# Designing a minibinder for a STAS/SEC14 domain-containing protein

The target is a STAS/SEC14 domain-containing protein from Pseudobdellovibrionaceae.

Target sequence: MLSYREDHTQKFIEFKVSGKLTREEFEAFVEKIQPRLEKWNGIRMVEVIENLDGVEVMALMKDIQFGLKNWGLFNRLEKCAVVADQKWVRSIAEAVDPLFKPEIKVFQPTQIEEARDWVLH

Starting binder: DDDDDDVDDEVLERFSKREERIFELLMKVIKAKLKKLMKKNGSDDEKAFDRFYKFMYPQSVPLFQAIKFDDKDLKELAEFIKEILDED

This is the structural model for those sequences.
């Protein structure tokens, strides 16, 4: 399941994945976020990954294709919080470059309000 | 002790290592593709790849680790990689 919400005034995007992620769900997400990456600057993003039970191979392939197609637009991001289950937090944190722009920071699910606050300030 | 004694843990560890190798191969294929695109557009492919990797890899960790590969999935990924490299 994938949910998406945004706030135009704050340039805020929140995206949540839970349970099983399908190719169709990822494609729907791309249709929503693509025009914001093309139009907005200073985007504040929260990615929530909660109780992820599986990912279709083609959803992963679409994620990679999206990155390839839009690699130049990732400069539009200012901060990205990744809220993920404890089992992934260490691996995500180890991959993050704290001096890289956009800033990427990992949070546990109990810290989701902290993550939202962090990206906005 | 390179391997766990528990069969379930050993099986999960084997799949994780295979999936990690596939992801690394995909990232190499992506680098090659970006290098071609950058030559067409005159951009610096080292900085382009570095930015792509530093953004995409941390976010892909949960997706990568949540995939359970079977032989069908690995075949689809291999065919996709071949198609990306086809323009050589």
């Amino acid at each position: 399941m994938l949910s998406y919400r945004e706030d135009h005034t704050q340039k805020f995007i929140e995206f949540k994945v839970s349970g099983k992620l399908t190719r169709e769900e990822f494609e729907a997400f791309v249709e929503k976020i693509q025009p914001r990456l093309e139009k907005w600057n200073g985007i504040r993003m929260v990615e929530v990954i909660e109780n992820l039970d599986g990912v279709e191979v083609m959803a992963l392939m679409k994620d990679i294709q999206f990155g390839l197609k839009n690699w130049g637009l990732f400069n539009r991001l200012e901060k990205c919080a990744v809220v993920a289950d404890q089992k992934w937090v260490r691996s995500i944190a180890e991959a993050v470059d704290p001096l890289f722009k956009p800033e990427i920071k990992v949070f546990q699910p109990t810290q989701i309000e902290e993550a939202r606050d962090w990206v906005l300030h | 002790d390179d391997d766990d004694d528990d069969v379930d843990d050993e099986v999960l560890e084997r799949f994780s290592k295979r999936e990690e190798r596939i992801f690394e191969l995909l990232m190499k294929v992506i680098k090659a593709k970006l290098k071609k695109l950058m030559k067409k557009n005159g951009s610096d492919d080292e900085k382009a790849f570095d930015r792509f990797y530093k953004f995409m890899y941390p976010q892909s960790v949960p997706l990568f680790q949540a995939i359970k590969f079977d032989d069908k999935d690995l075949k689809e990924l291999a065919e996709f990689i071949k198609e990306i490299l086809d323009e050589d």

All structures and binding effects here come from modeling, and none has been tested by experiment.

## Binder helices 2, 3 and 4

Problem 1. How does the starting binder respond to F to Y at position 80, in helix 4?

Solution. The mutant underperforms in silico. Tyrosine adds a hydroxyl to the ring, but the model places neither version reliably on the target, so contacts cannot explain the result. The starting binder remains the working design.

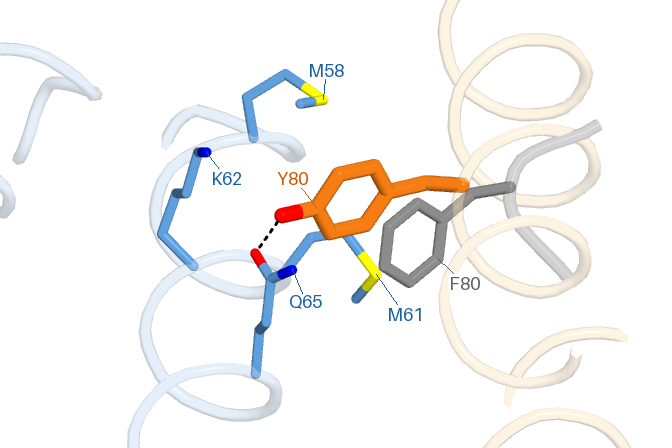
F to Y at position 80 near target M61 and Q65, with the old side chain gray, the new one orange and target residues blue. These views use one predicted model apiece and draw its polar contacts as dashes; the discussion ignores those that don't recur across predictions.

Problem 2. What follows from R to K at position 51, in helix 3, with L to S at position 77, in helix 4?

Solution. This mutant ranks worse and is dropped. Lysine keeps the positive charge and serine removes hydrophobic bulk, but the binding position stays too uncertain to interpret either mutation.

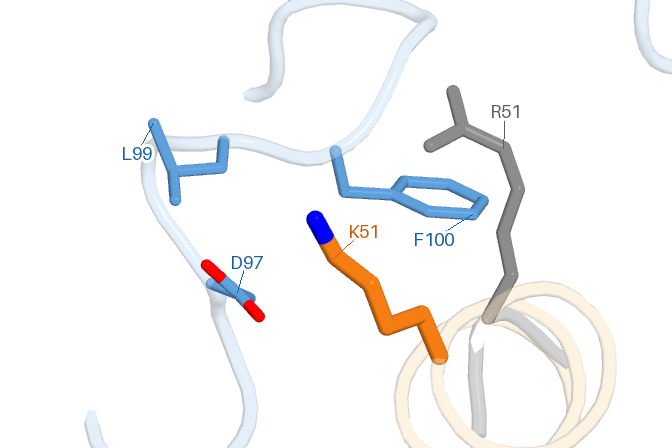
R to K at position 51 near target D97 and F100, with the old binder laid onto the new pose.

Problem 3. What about N to A at position 41, in helix 2, with F to M at position 55, in helix 3?

Solution. The pair is predicted to stabilize the complex and enters the working design. A credible pose now appears, with binder A41 against target W71 and binder M55 against target P102 and I104. A small nonpolar group may suit the tryptophan ring, and flexible methionine may fit where phenylalanine cannot, though neither is tested alone.

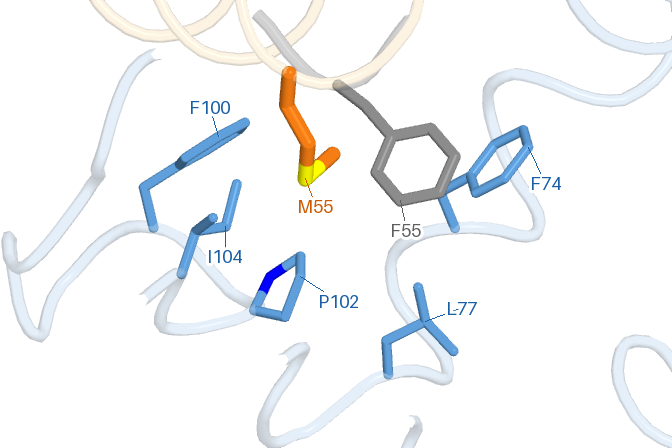
F to M at position 55 near target F74, P102 and I104.

Problem 4. How does helix 3 take F to I at position 52 and V to L at position 61?

Solution. By the model, the mutant is far more likely to bind, and it becomes the working design. Binder I52 keeps the phenylalanine's contacts with target W71 and F74 but gives up F100. Binder L61 grazes target W88, whereas valine had no consistent partner.

Elsewhere, binder M56 meets target L68, binder L63 meets target L60, and binder Q59 hydrogen-bonds to target D63, while binder A66 leaves target G54. The two mutations may together let the whole helix seat better.

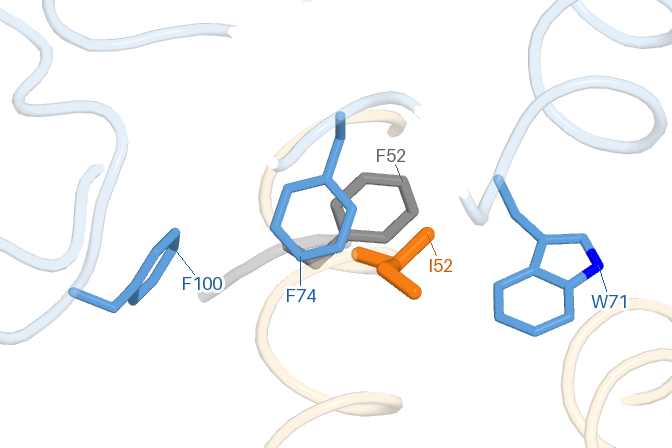
F to I at position 52 near target W71, F74 and F100.

## The faces toward target I64, V57 and W71

Problem 5. What results from I to V at position 30, R to K at position 51, L to H at position 63 and F to Y at position 80?

Solution. The mutant ranks far worse and is discarded. Binder V30 still touches target I64, and binder K51 adds hydrogen bonds to the target backbone at D97, F100 and P102. However, binder L63's close fit against target V55, L60 and D63 gives way to glancing histidine contacts. Binder Y80 keeps target M61 but loses I64 and Q65, and binder E76 leaves target V57. The lost packing plausibly outweighs the new hydrogen bonds.

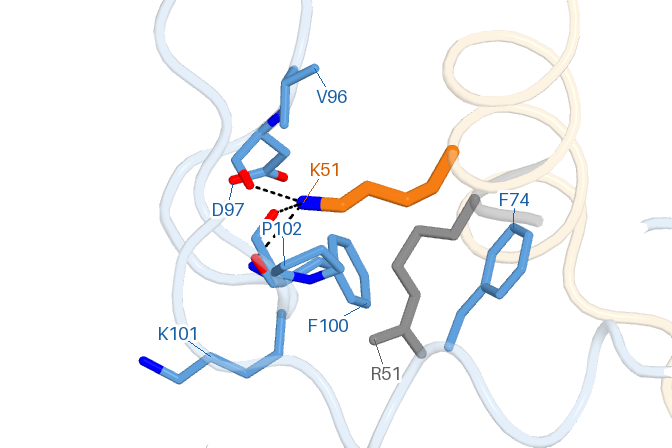
R to K at position 51 near target D97, F100 and P102.

Problem 6. How does the binder fare with L to T at position 61, D to G at position 73, E to F at position 76 and F to M at position 80?

Solution. It underperforms badly in silico, so the working design stands. The model can no longer place the binder with confidence. Previously, binder D73 and E76 lay against target V57, binder F80 covered target M61, I64 and Q65, and binder L61 brushed target W88. Glycine may loosen helix 4 and methionine lacks the ring's broad face, but the cause is not isolated.

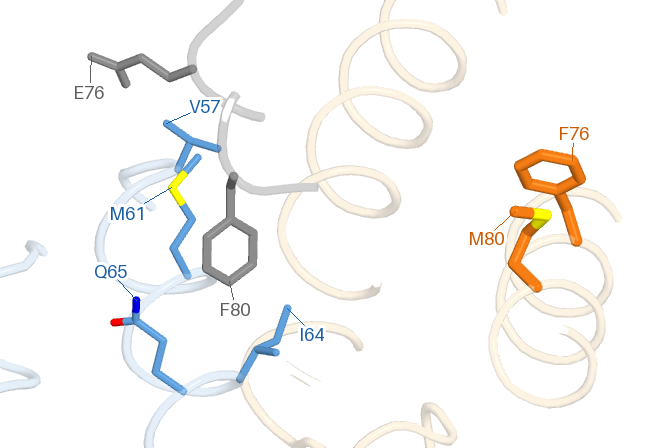
F to M at position 80 and E to F at position 76 near target V57, M61 and I64, overlaid on the earlier pose.

Problem 7. What happens with M to S at position 55, L to H at position 61, I to R at position 67 and E to Y at position 76?

Solution. These mutations are predicted to destabilize the complex severely and are not kept. No dependable pose remains. In the working design, binder M55 rests on target F74, P102 and I104, and binder I67, in the loop after helix 3, rests on target V55, V57 and L60. Small, polar serine and charged arginine probably suit these oily patches poorly, though the other two mutations may contribute.

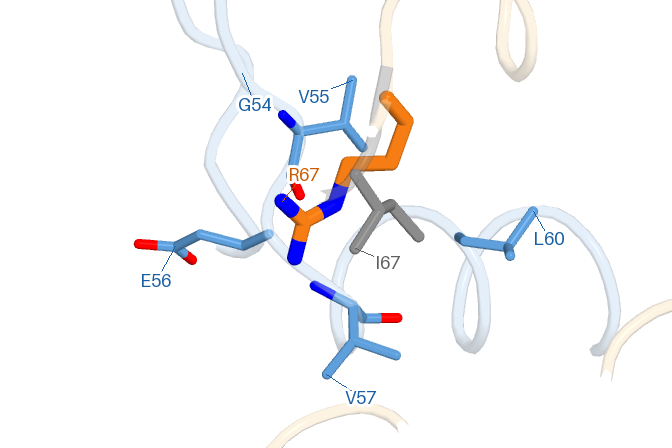
I to R at position 67 near target V55, V57 and L60, overlaid on the earlier pose.

Problem 8. What is the effect of L to A at position 26, in helix 2, with F to Y at position 80?

Solution. The model finds this mutant much less likely to bind, and it is set aside. Binder L26 and F80 both contact target I64 beforehand, and afterward the pose is uncertain. Shortening one side chain and making the other more polar may weaken the same hydrophobic cluster from two sides.

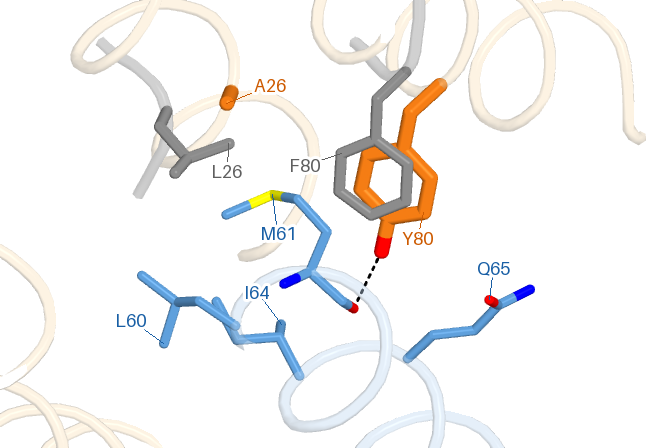
F to Y at position 80 and L to A at position 26 near target M61, I64 and Q65.

Problem 9. How do M to F at position 38, in helix 2, and S to D at position 43, in the following loop, affect the ranking?

Solution. The mutant ranks much worse and is rejected. Binder M38 lies against target W71, with binder S43 just at its edge, and the mutant has no trustworthy placement. A rigid ring might crowd the tryptophan, or a negative charge might sit badly beside it.

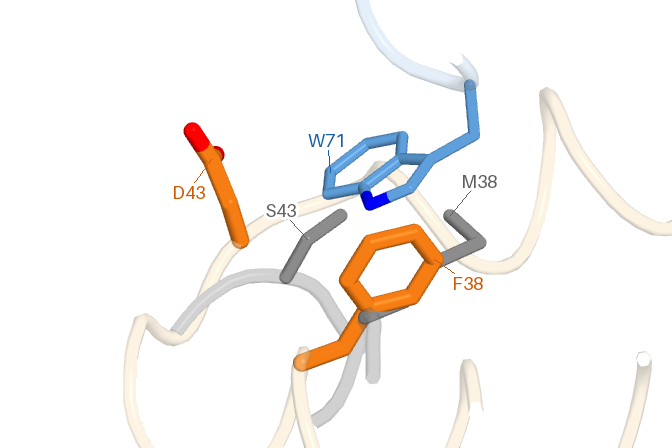
M to F at position 38 and S to D at position 43 near target W71, overlaid on the earlier pose.

## Along helix 3 and across to helix 4

Problem 10. What comes of R to Q at position 51, Q to M at position 59, S to A at position 60 and F to K at position 80?

Solution. A large destabilization of the complex is predicted, and the working design is unchanged. The binder loses its defined position. Methionine cannot reproduce binder Q59's hydrogen bond to target D63, and lysine brings charge to where binder F80 meets target M61 and I64. Binder R51's contact with target F100 and binder S60's light contacts may also matter.

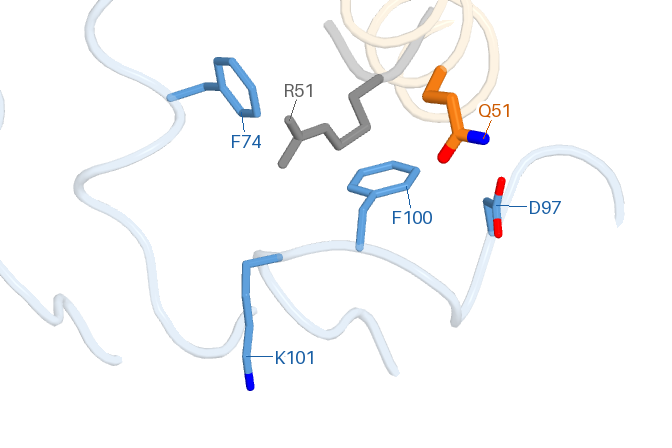
R to Q at position 51 near target F100 and K101, overlaid on the earlier pose.

Problem 11. What does K to N at position 54 do alone?

Solution. It underperforms by a wide margin in silico and is dropped. Binder K54 only skims target A95, so contacts do not explain why the pose becomes unreliable. Asparagine is shorter, uncharged and less favorable in a helix, and any of these differences could matter.

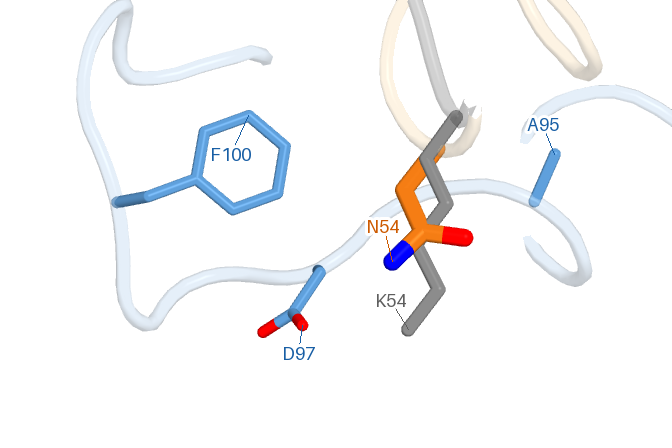
K to N at position 54 near target A95 and D97, overlaid on the earlier pose.

Problem 12. How does I to F at position 52 fare alongside F to M at position 64?

Solution. Binding becomes far less likely by the model, so both are discarded. Binder I52 touches target W71 and F74, binder F64 touches target L60, and the mutant finds no convincing pose. This agrees with Problem 4 in suggesting that compact isoleucine suits position 52, but each comparison includes a second mutation.

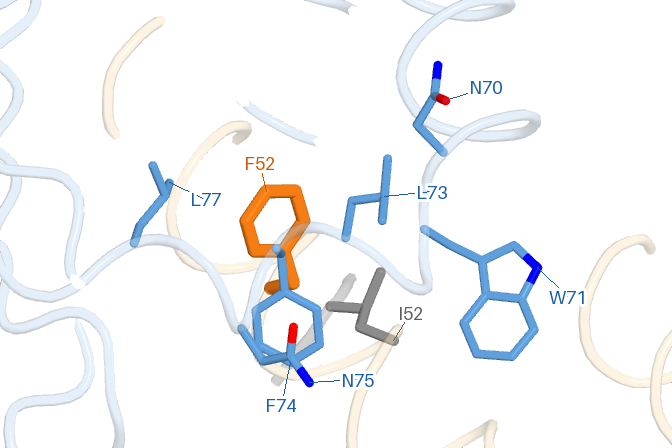
I to F at position 52 near target W71 and F74, overlaid on the earlier pose.

Problem 13. What does F to Y at position 80 do by itself in the current working design?

Solution. The mutant ranks far worse, and phenylalanine stays. One added hydroxyl is enough to leave the pose in doubt. Binder F80 sits against target M61, I64 and Q65, a largely nonpolar spot that may offer the hydroxyl neither room nor a well-placed partner. This mutation could also account for much of the decline in Problems 5 and 8.

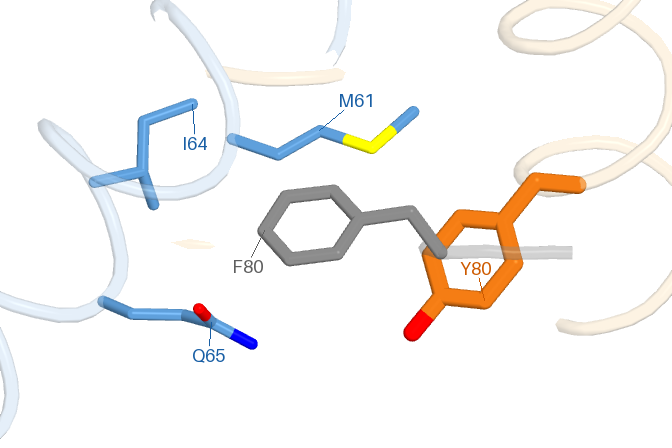
F to Y at position 80 near target M61, I64 and Q65, overlaid on the earlier pose.

## The side toward target W88 and A95

Problem 14. How does P to G at position 58, within helix 3, turn out?

Solution. The mutant outperforms in silico and becomes the working design. Proline grazes target I92, while glycine lightly touches both I92 and W88. Binder Q59 loses its hydrogen bond to target D63, and binder Q65 leaves target W88, so contacts alone do not explain the gain. Removing proline's rigid ring may let the helix settle more comfortably.

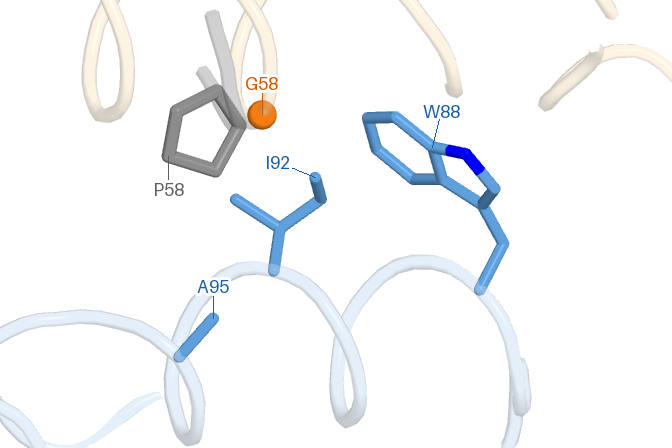
P to G at position 58 near target W88 and I92.

Problem 15. What about V to L at position 11, in helix 1?

Solution. The ranking is essentially unchanged, and valine is retained. Neither side chain holds a consistent target contact in this comparison, which may be why the extra carbon matters little. Binder R51 loses contact with target F74 at no evident cost.

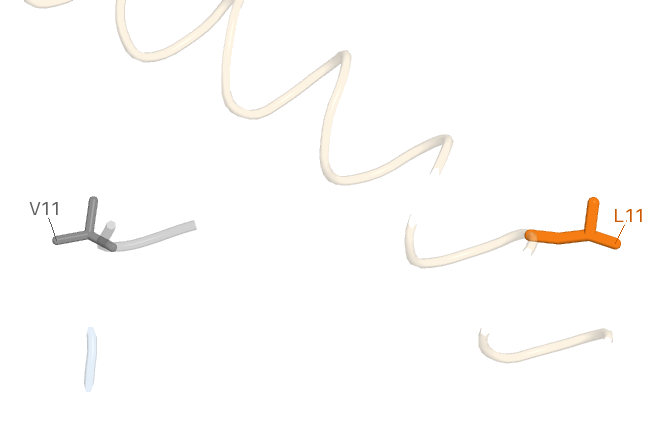
V to L at position 11, with the old binder laid onto the new pose and no target residue close enough to draw.

Problem 16. What follows from D to K at position 3, near the N terminus, with K to R at position 54?

Solution. The mutant performs about equally in silico and is not adopted. Binder position 3 has no lasting target contact with either charge, and binder R54 skims target A95 just as lysine does. Together with Problem 11, this suggests that position 54 suits a long, positive, helix-friendly residue.

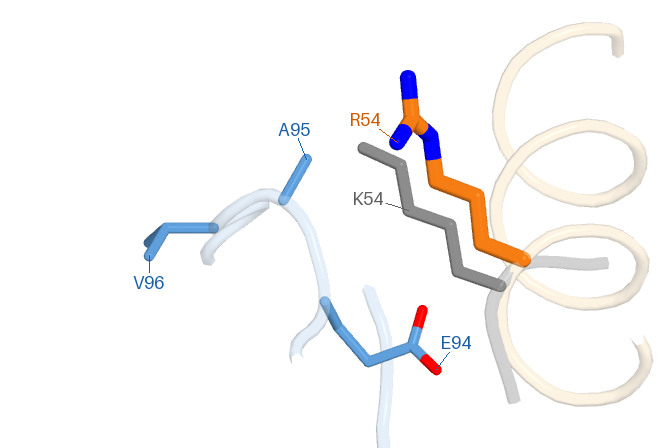
K to R at position 54 near target E94, A95 and V96.

Problem 17. What results from P to I at position 62, Q to L at position 65, E to K at position 76 and E to A at position 87?

Solution. The set is predicted to stabilize the complex and joins the working design. Binder P62 contacts only target W88, whereas isoleucine also reaches V89 and I92. Binder L65 leans on target W88, where glutamine had no stable contact. Binder position 76 still just brushes target V57 and M61, and position 87 still lacks a regular partner. Fuller coverage of the hydrophobic W88 patch is a likely explanation, though no mutation is isolated.

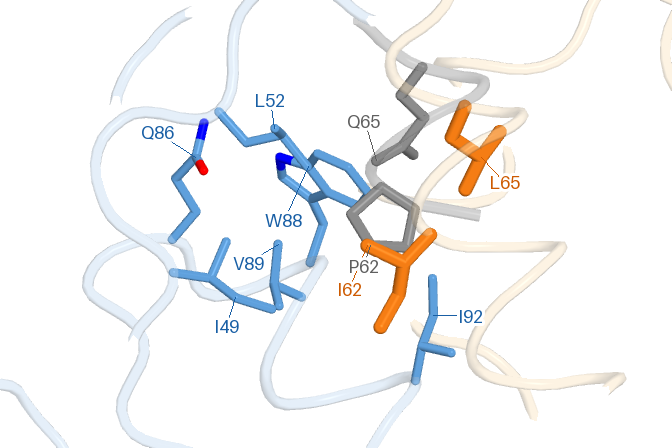
P to I at position 62 and Q to L at position 65 near target W88, V89 and I92.

Problem 18. How does helix 3 respond to S to E at position 60 and L to D at position 65?

Solution. The mutant is about as likely to bind, by the model, and the working design stays. Binder E60 presses closer than serine to target L60, D63 and I64, but puts its negative charge near that of D63. Binder D65 still contacts target W88, so leucine may be dispensable there.

Binder R51 gains a hydrogen bond to the backbone of target F100, binder L61 settles on target W88, binder M55 trades target P102 for A95, and binder F64 leaves target L60. These gains and losses may cancel.

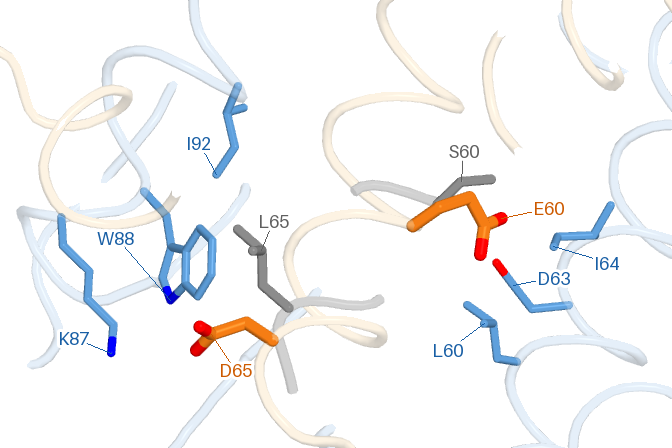
S to E at position 60 and L to D at position 65 near target L60, D63 and W88.

## The whole interface

The best design is the mutant from Problem 17, which also carries the mutations from Problems 3, 4 and 14. It ranks far better than the start, and its interface is predicted with confidence.

Final binder: DDDDDDVDDEVLERFSKREERIFELLMKVIKAKLKKLMKKAGSDDEKAFDRIYKMMYGQSLILFLAIKFDDKDLKKLAEFIKEILDAD

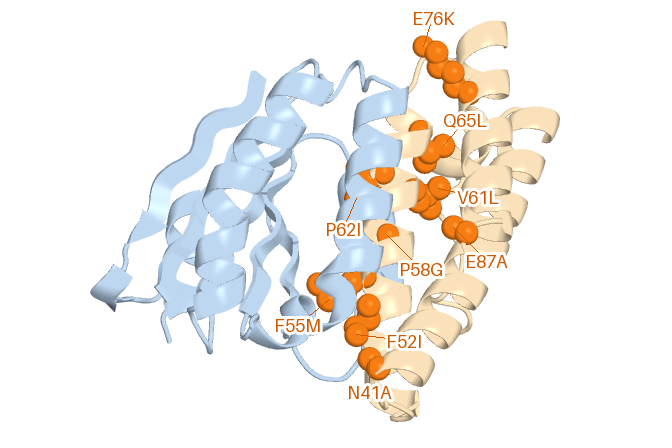
The final complex, with the target pale blue, the binder pale orange and side chains that differ from the start as orange spheres.

The predictions favor a broad hydrophobic face. Around target W71, F74 and P102, they favor aliphatic side chains: binder L34, M38, A41, I52 and M55. Target W88, V89 and I92 take branched nonpolar residues at binder positions 61 and 62, with position 65 apparently more tolerant. Target V55, V57 and L60 are covered by binder L63, F64 and I67. Target M61 and I64 are met by binder L26, I30, L77 and F80, and the preference for phenylalanine over tyrosine at position 80 is directly tested.

Polar contacts complete the final model. Binder Q59 again hydrogen-bonds to target D63, binder R51 to target N75 and the K101 backbone, binder K54 to the target D97 backbone, and the backbone of binder A66 to that of target V55.

The predictions favor glycine over proline at binder position 58, and lysine or arginine over asparagine at position 54. Less certainly, because these mutations come in groups, they argue against proline at position 62, aromatic rings at positions 38 and 52, and polar or charged side chains at positions 55, 63 and 67.